# Designing a minibinder against polygalacturonase

This site on a rosid polygalacturonase poses a mixed chemical problem. It presents a strand whose backbone offers hydrogen bonds, nonpolar side chains that need shielding from water, and a group of positive charges. A 63-residue minibinder has to accommodate them together. All structures and binding effects here are computed, and only experiments could confirm them.

Target sequence: MAFTFNHQVLSQFWTQKLGPVMIVYQLAQAPPIYGLRMSLVALAMVLGKEQQEAGVQNVTVTAVTFTGTKNGVRIKSWGRPSNGFARNILFQHALMNNVDNPIIIDQNYCPDNNNCPGQASGVKISDVIYQDIHGTSATEVGVKLDCSSKNPCTGISLEDVKLIYKNQPAEASCANADGSASGFILPNSCLKT

Starting binder: MEEILKLIRKLVKERTLAILKALGQNPEFYQKLTVDEKNRIVIVRVFEVGEPEPMMIFKVEID

Predicted starting complex, target first:
């Protein structure tokens, strides 16, 4: 495994020329091998773990299917001071099959209410695009954007989103989330423009 | 079944590392496997050390 030597010389040139666009689909949808089919069915990076931490940016998640999972496409952050960030994120071409939370941003992450920091998230979430997300929600709220009042989510874009709950449009719930919606949108957008 | 699970752990680890590299992240992590023998499915939950919820979940289907 010689990733550091050969990749650093040649890949630095090509990687910087193509920019910081990272495509998770190609990493998650590997061809079948040894009679095994491997699918990534949940991806969550926890932000706001520390005051000083690396952020996440320039990520594309595309052509994914979620079936019976708790969350679909999720960004989450502990409610505490941090210089962490999530920006320039594209979630596209996602099919939801009976997913509890198809689209979710949670800046007050505290699972099981255990050791909650109880502070406003310092993590900045910006320029997140949800494009062509469709299917069924297992719960009433299909789009939940629960952002920090101190660091509201900005530049959130919903484009061609169709989420159904029990044969009716799912609902949307927003707190401190700024952005826009375009194309076919169900549920109706709750983003603040 | 034991040899297939060893292979699955290895393949999931390799995929996890590739995804983390693409995200610019390098946390310590570990796996927990749940085997559904009836449906020939293995669910692999990948946890960052110190985090209560998994950061990745893989579904592995066996032919």
């Amino acid at each position: 495994m010689a990733f550091t030597f050969n990749h650093q010389v040649l890949s630095q040139f090509w990687t910087q020329k193509l920019g910081p666009v990272m495509i998770v689909y190609q990493l998650a949808q590997a061809p079948p091998i040894y009679g095994l089919r491997m699918s990534l069915v949940a991806l969550a990076m926890v932000l706001g773990k520390e005051q000083q931490e690396a952020g996440v940016q320039n990520v594309t998640v595309t052509a994914v299917t979620f079936t019976g999972t708790k969350n679909g496409v999720r960004i989450k952050s502990w409610g505490r001071p941090s210089n962490g960030f999530a920006r320039n994120i594209l979630f596209q071409h996602a099919l939801m099959n009976n997913v509890d939370n198809p689209i979710i941003i949670d800046q007050n992450y505290c699972p099981d209410n255990n050791n909650c920091p109880g502070q406003a998230s310092g993590v900045k979430i910006s320029d997140v695009i949800y494009q062509d997300i469709h299917g069924t929600s297992a719960t009433e709220v299909g789009v939940k954007l629960d952002c920090s009042s101190k660091n509201p989510c900005t530049g959130i874009s919903l484009e061609d989103v169709k989420l159904i709950y029990k044969n009716q449009p799912a609902e949307a719930s927003c707190a401190n989330a700024d952005g826009s919606a375009s194309g076919f949108i169900l549920p109706n957008s709750c983003l603040k423009t | 079944m034991e040899e297939i699970l060893k292979l699955i752990r290895k393949l999931v680890k390799e995929r996890t590392l590739a995804i983390l590299k693409a995200l610019g992240q390098n946390p310590e992590f570990y796996q927990k496997l749940t085997v559904d023998e009836k449906n020939r499915i293995v669910i692999v939950r990948v946890f960052e050390v110190g985090e209560p919820e998994p950061m990745m979940i893989f579904k592995v289907e066996i032919d």

Each candidate carries substitutions in the binder and is compared with the reference, the best design so far.

## Candidate 1

Problem: Helix residue Ile4 rests on target Leu36, and Glu61, in the third strand, forms a backbone hydrogen bond with target Arg37. What does Ile4Leu/Glu61Gln do?

Solution: It scores about level with the reference, which stays. Leu4 still meets Leu36, and Gln61 keeps the bond while also packing against Arg37. These conservative changes probably preserve what each position supplies.

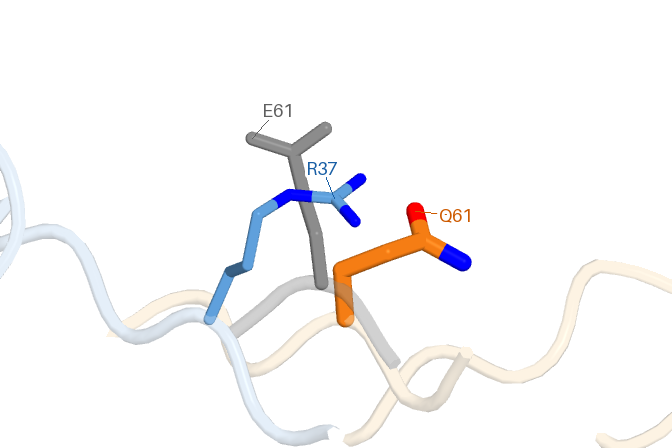
Glu61Gln beside target Arg37, with the old side chain gray, the new one orange and target residues blue. Dashes in these pictures mark polar contacts in a single prediction; the text follows the consensus of the predictions, so the two can differ.

## Candidate 2

Problem: In the helix, Arg15 touches target Leu27 and Met38 and hydrogen-bonds to the Leu27 backbone, while Lys21 has no steady partner. Loop residue Pro52 touches target Pro111. How does Arg15Leu/Lys21Leu/Pro52Arg fare?

Solution: Predicted binding is essentially unchanged, and the reference stands. Leu15 moves to target Val9 and Phe13, while Leu21 and Arg52 make no lasting contact. New nonpolar packing may offset what is lost.

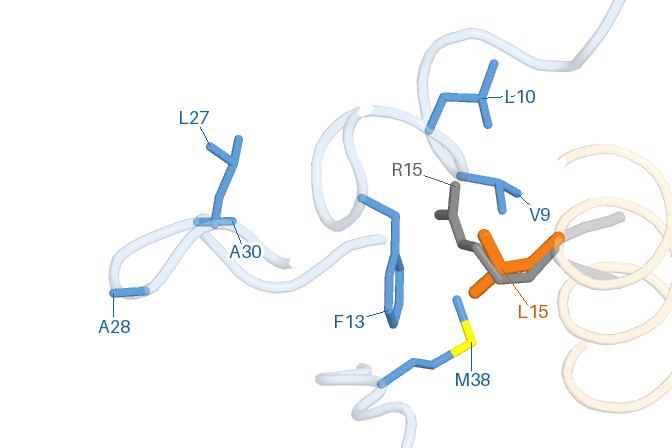
Arg15Leu with target Val9, Phe13, Leu27 and Met38.

## Candidate 3

Problem: Ile4 touches target Leu36. Loop residue Glu53 forms salt bridges with target Arg74 and Lys76, hydrogen-bonds to Tyr109 and touches Pro111. What follows from Ile4Lys/Glu53Tyr?

Solution: The pair is predicted to impair binding and is dropped. No reliable bound arrangement emerges. Removing an acid from a basic patch is a plausible cause, but so is placing lysine beside a leucine.

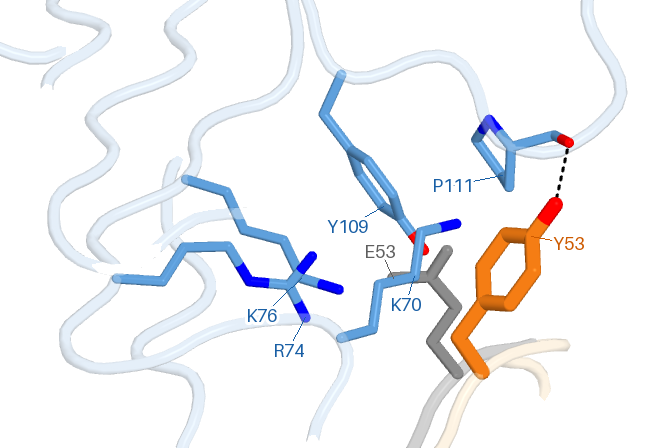
Glu53Tyr near target Lys70, Arg74, Lys76 and Tyr109.

## Candidate 4

Problem: Helix residue Leu7 lies against target Tyr34 and Leu36, Lys21 lacks a steady partner, and Pro52 meets target Pro111. Where does Leu7Trp/Lys21Phe/Pro52Ser land?

Solution: It scores below the reference and is set aside. Its placement is too uncertain to reveal contacts. Tryptophan may crowd the space leucine fills, or serine may loosen the loop, but neither is tested alone.

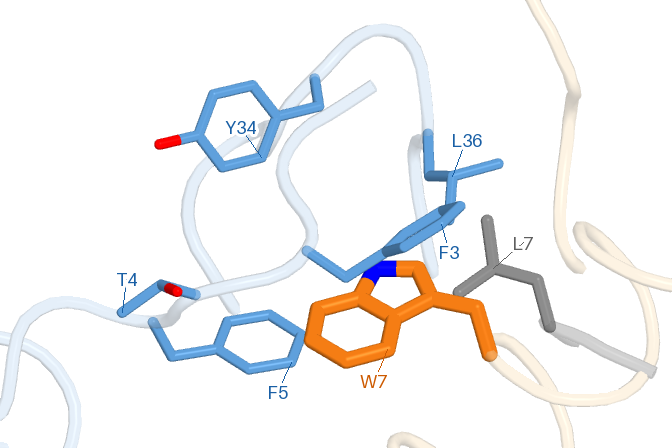
Leu7Trp near target Phe3, Phe5, Tyr34 and Leu36.

## Candidate 5

Problem: Helix residue Ala22 touches target Met22, and Glu48, in the second strand, forms a salt bridge with target Lys49. What is the effect of Ala22Val/Glu48Tyr?

Solution: It is predicted to improve binding greatly and becomes the reference. Val22 reaches target Thr15, Met22, Val24 and Val59, while Tyr48 trades the salt bridge for packing on target Val46. Elsewhere, Arg15 shifts from target Leu27 to Phe13. Fuller burial of nonpolar surface probably explains the gain, though the credit belongs to the pair.

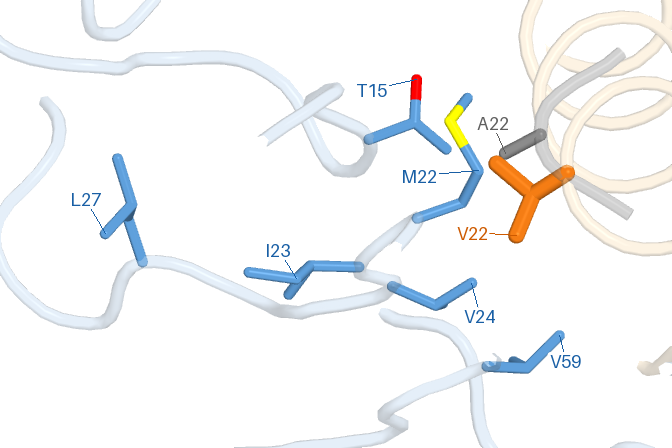
Ala22Val among target Thr15, Met22, Val24 and Val59.

## Candidate 6

Problem: In the third strand, Lys59 pairs with the backbone of target Ser39 and touches Val41, while Ile62 contacts target Leu36. How does Lys59Ile/Ile62Leu compare?

Solution: This candidate scores below the reference and is not kept. Ile59 preserves the lysine's contacts, but Leu62 only grazes target Gly35 and Leu36. The different branching of leucine may loosen this end of the strand.

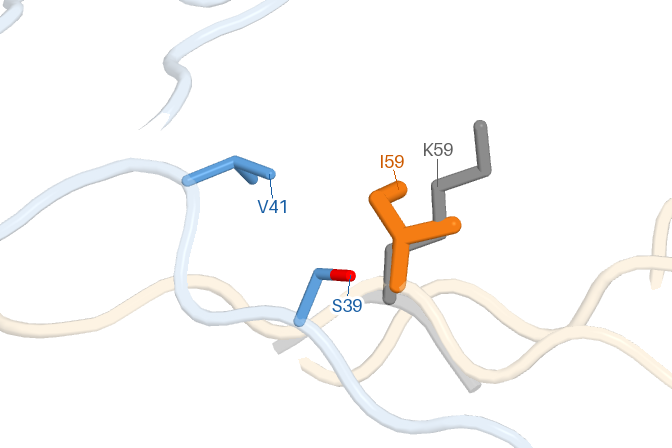
Lys59Ile beside target Ser39 and Val41.

## Candidate 7

Problem: Arg15 now lies against target Phe13 and Met38. What happens with Arg15Tyr?

Solution: The score hardly moves, so the reference remains. Tyr15 keeps both partners and hydrogen-bonds to the backbone of target Gln12 and Phe13, while binder Phe58 loses Met38. These changes may cancel, and a positive charge appears optional at position 15.

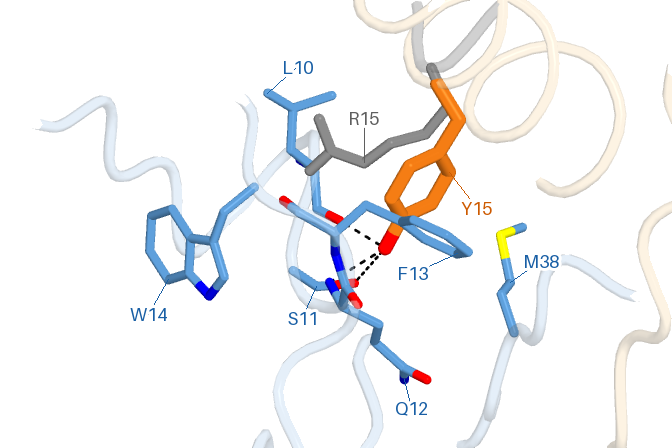
Arg15Tyr with target Gln12, Phe13 and Met38.

## Candidate 8

Problem: Along the helix, Leu11 touches target Tyr34 and Met38, and Ala18 just brushes target Thr15. Ile62 rests on target Leu36. What does Leu11Phe/Ala18Val/Ile62Val do?

Solution: The combination is predicted to impair binding and is discarded. Phe11 adds target Leu36, Val18 reaches target Leu27, and Val62 retains Leu36. However, binder Val22 loses target Thr15 and Val24, and Arg15 loses target Phe13. The larger helix side chains may displace their neighbours, although the shorter Val62 could also contribute.

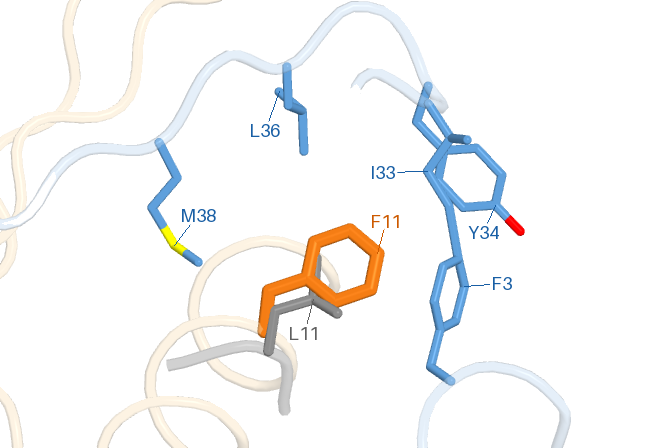
Leu11Phe near target Tyr34, Leu36 and Met38.

## Candidate 9

Problem: Arg15 touches target Phe13 and Met38, and third-strand Phe58 touches target Met38 and Leu40. Glu53 now forms salt bridges with target Lys70, Arg74 and Lys76 and a hydrogen bond with Tyr109. How does Arg15Val/Glu53Trp/Phe58Ile perform?

Solution: It scores far below the reference and goes no further. The model cannot place it with confidence. Tryptophan cannot supply the acid's salt bridges, a likely cost, and the smaller residues at 15 and 58 may leave Met38 poorly covered.

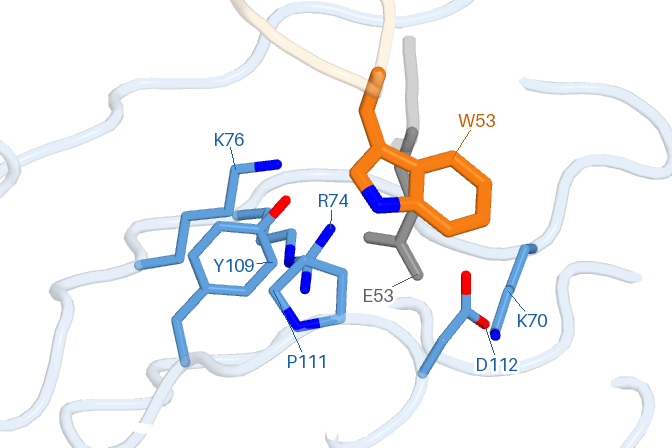
Glu53Trp near target Lys70, Arg74, Lys76 and Tyr109.

## Candidate 10

Problem: Lys59 makes a backbone hydrogen bond with target Ser39 and leans on Val41. What does Lys59Leu change?

Solution: Predicted binding stays about the same, and lysine is retained. Leu59 makes the same contacts, so the charge seems dispensable. This hints that Ile62Leu causes the decline in candidate 6, though leucine and isoleucine need not behave alike at 59.

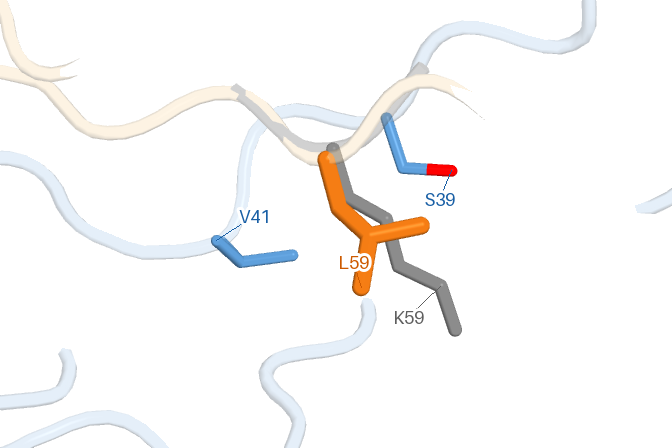
Lys59Leu beside target Ser39 and Val41.

## Candidate 11

Problem: Tyr48 rests on target Val46, and Glu53 engages target Lys70, Arg74, Lys76 and Tyr109. What is expected of Tyr48Phe/Glu53Arg?

Solution: It is predicted to impair binding severely and is rejected. No dependable complex emerges. Arginine would bring a positive charge into a positive patch, a likelier cause than the missing hydroxyl at 48. Every replacement of Glu53 so far accompanies a decline, always alongside other substitutions.

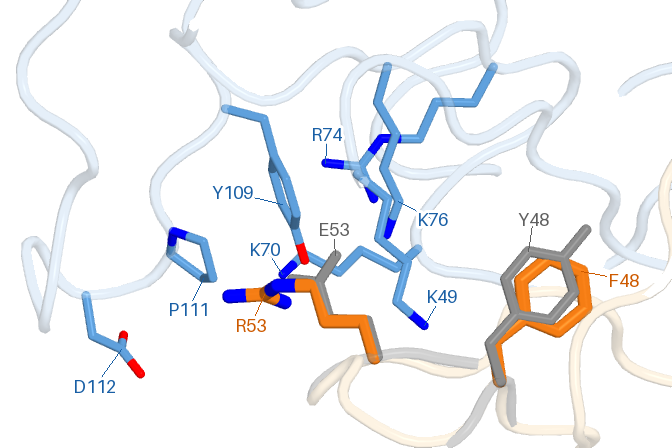
Glu53Arg and Tyr48Phe, overlaid on the earlier design's pose, near target Lys49, Lys70, Arg74 and Lys76.

## Candidate 12

Problem: Ala18 skims target Thr15, Val22 sits among target Thr15, Met22, Val24 and Val59, and Phe58 covers target Met38 and Leu40. How does Ala18Lys/Val22Glu/Phe58Trp fare?

Solution: It scores far below the reference, which stays. Lys18 reaches target Leu27, and Trp58 adds target Ala28 and Ser39, but Glu22 touches only target Ile23. A charge probably suits valine's largely nonpolar niche poorly, though the other substitutions may share the blame.

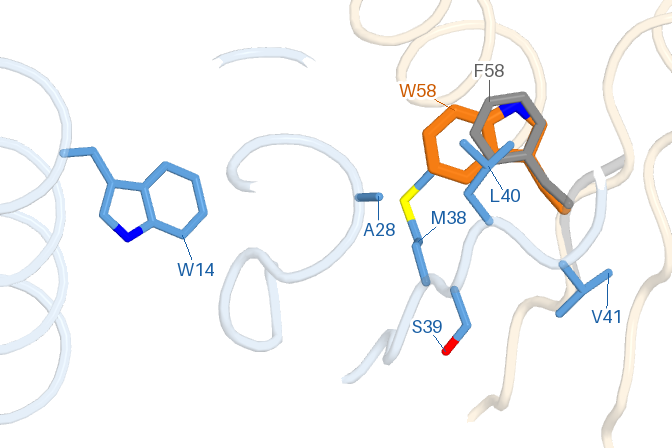
Phe58Trp with target Ala28, Met38, Ser39 and Leu40.

## Candidate 13

Problem: Ile57, in the third strand, packs against target Val41 and Ala42 and hydrogen-bonds to their backbone. What does Ile57Tyr do?

Solution: This single substitution is predicted to impair binding sharply and is dropped. Tyr57 keeps the same contacts, and only binder Arg15 loses a partner, target Phe13. The contacts do not explain so large a fall. The ring may be too bulky, or the strand may prefer a β-branched residue.

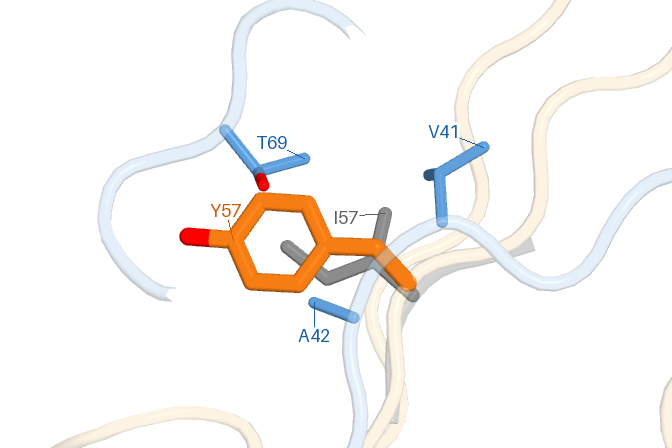
Ile57Tyr near target Val41, Ala42 and Thr69.

## Candidate 14

Problem: Arg15 contacts target Phe13 and Met38. How does Arg15Lys compare?

Solution: It scores above the reference and takes its place. Lys15 keeps Met38 and exchanges Phe13 for target Trp14. Its slimmer, flexible chain may settle more easily here, but the contacts give no firm explanation.

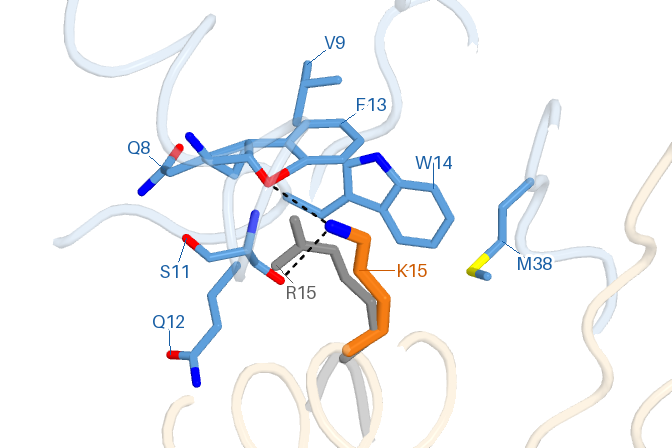
Arg15Lys with target Phe13, Trp14 and Met38.

## Candidate 15

Problem: Ile57 meets target Val41 and Ala42 through both backbone and side chain. What follows from Ile57Val?

Solution: The result is roughly a tie, leaving the reference in place. Val57 keeps those contacts, while binder Ile19 gains target Phe13 and Lys15 loses target Trp14. Unlike tyrosine, valine is compact and β-branched, which apparently suffices.

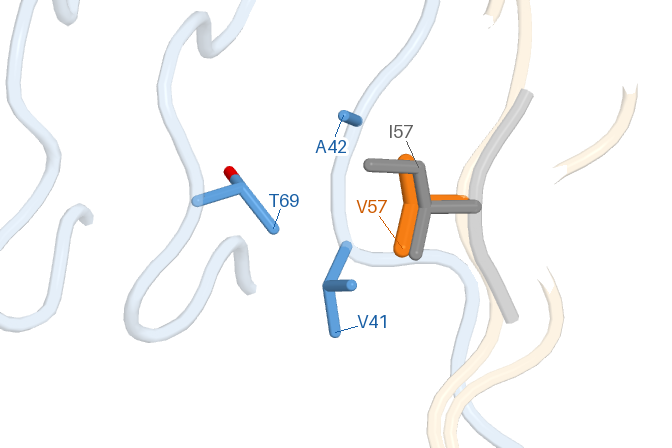
Ile57Val near target Val41, Ala42 and Thr69.

## Candidate 16

Problem: Ile4 touches target Leu36, and Ile57 pairs with target Val41 and Ala42. Loop residue Glu51 now forms a salt bridge with target Lys76 and a hydrogen bond with Trp78. What does Ile4Thr/Glu51Asp/Ile57Val do?

Solution: It is predicted to improve binding and becomes the reference. Asp51 keeps the salt bridge, packs against target Trp78 and Tyr109, and hydrogen-bonds to Tyr109. Thr4 only grazes Leu36, and Val57 preserves its contacts. Since Ile57Val alone changes little, the shorter acid is a plausible source of the gain, but it is not isolated from the other substitutions.

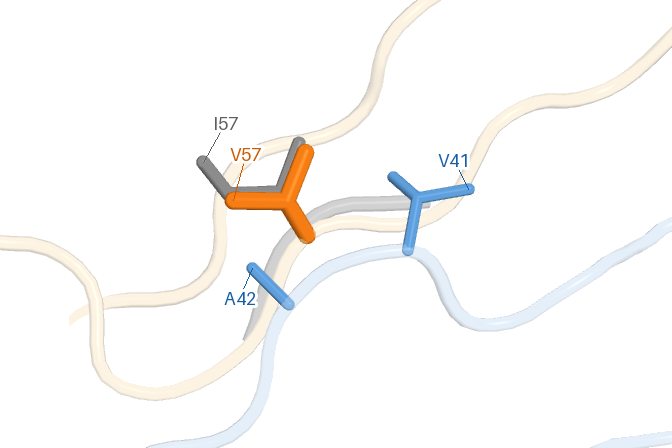
Ile57Val beside target Val41 and Ala42.

## What the target wants from a binder

Candidate 16 is the best design overall. It carries Ile4Thr/Arg15Lys/Ala22Val/Glu48Tyr/Glu51Asp/Ile57Val, scores far above the start and has a confidently predicted interface.

Final binder: MEETLKLIRKLVKEKTLAILKVLGQNPEFYQKLTVDEKNRIVIVRVFYVGDPEPMMVFKVEID

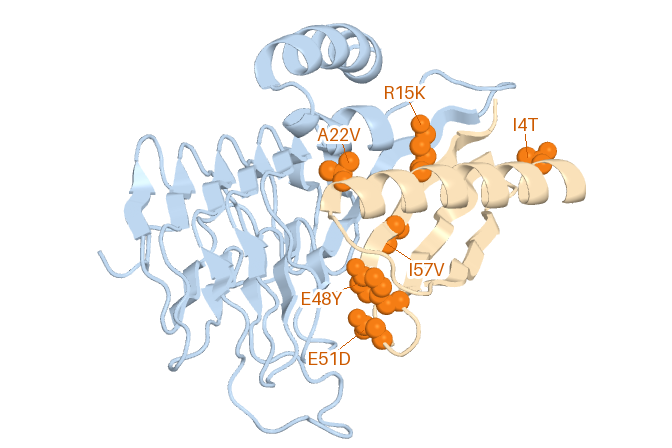
The final complex, with the target pale blue, the binder pale orange and side chains that differ from the start as orange spheres.

The predictions favor a binder strand, residues 55 to 63, that pairs with the target backbone from Ala44 to Gly35. Position 57 suits isoleucine or valine, whereas 59 accepts lysine or leucine. Binder Leu7, Ile8, Leu11, Val12, Ile19, Phe58, Val60 and Ile62 supply nonpolar cover for target Leu36, Met38 and Leu40, although none is varied alone.

They also favor Val22 in the nonpolar niche by target Val24 and Val59, together with Tyr48 against target Val46. Lysine does best at position 15, beside target Met38. The loop appears to need acids, with Asp51 and Glu53 facing the basic patch of target Lys70, Arg74 and Lys76.

The clearest thing to avoid is tyrosine at 57. On evidence from combined substitutions, the predictions also disfavor replacing Glu53 with an aromatic or basic residue, placing a charge at 22, enlarging positions 7, 11 or 18, and changing Phe58 or Ile62.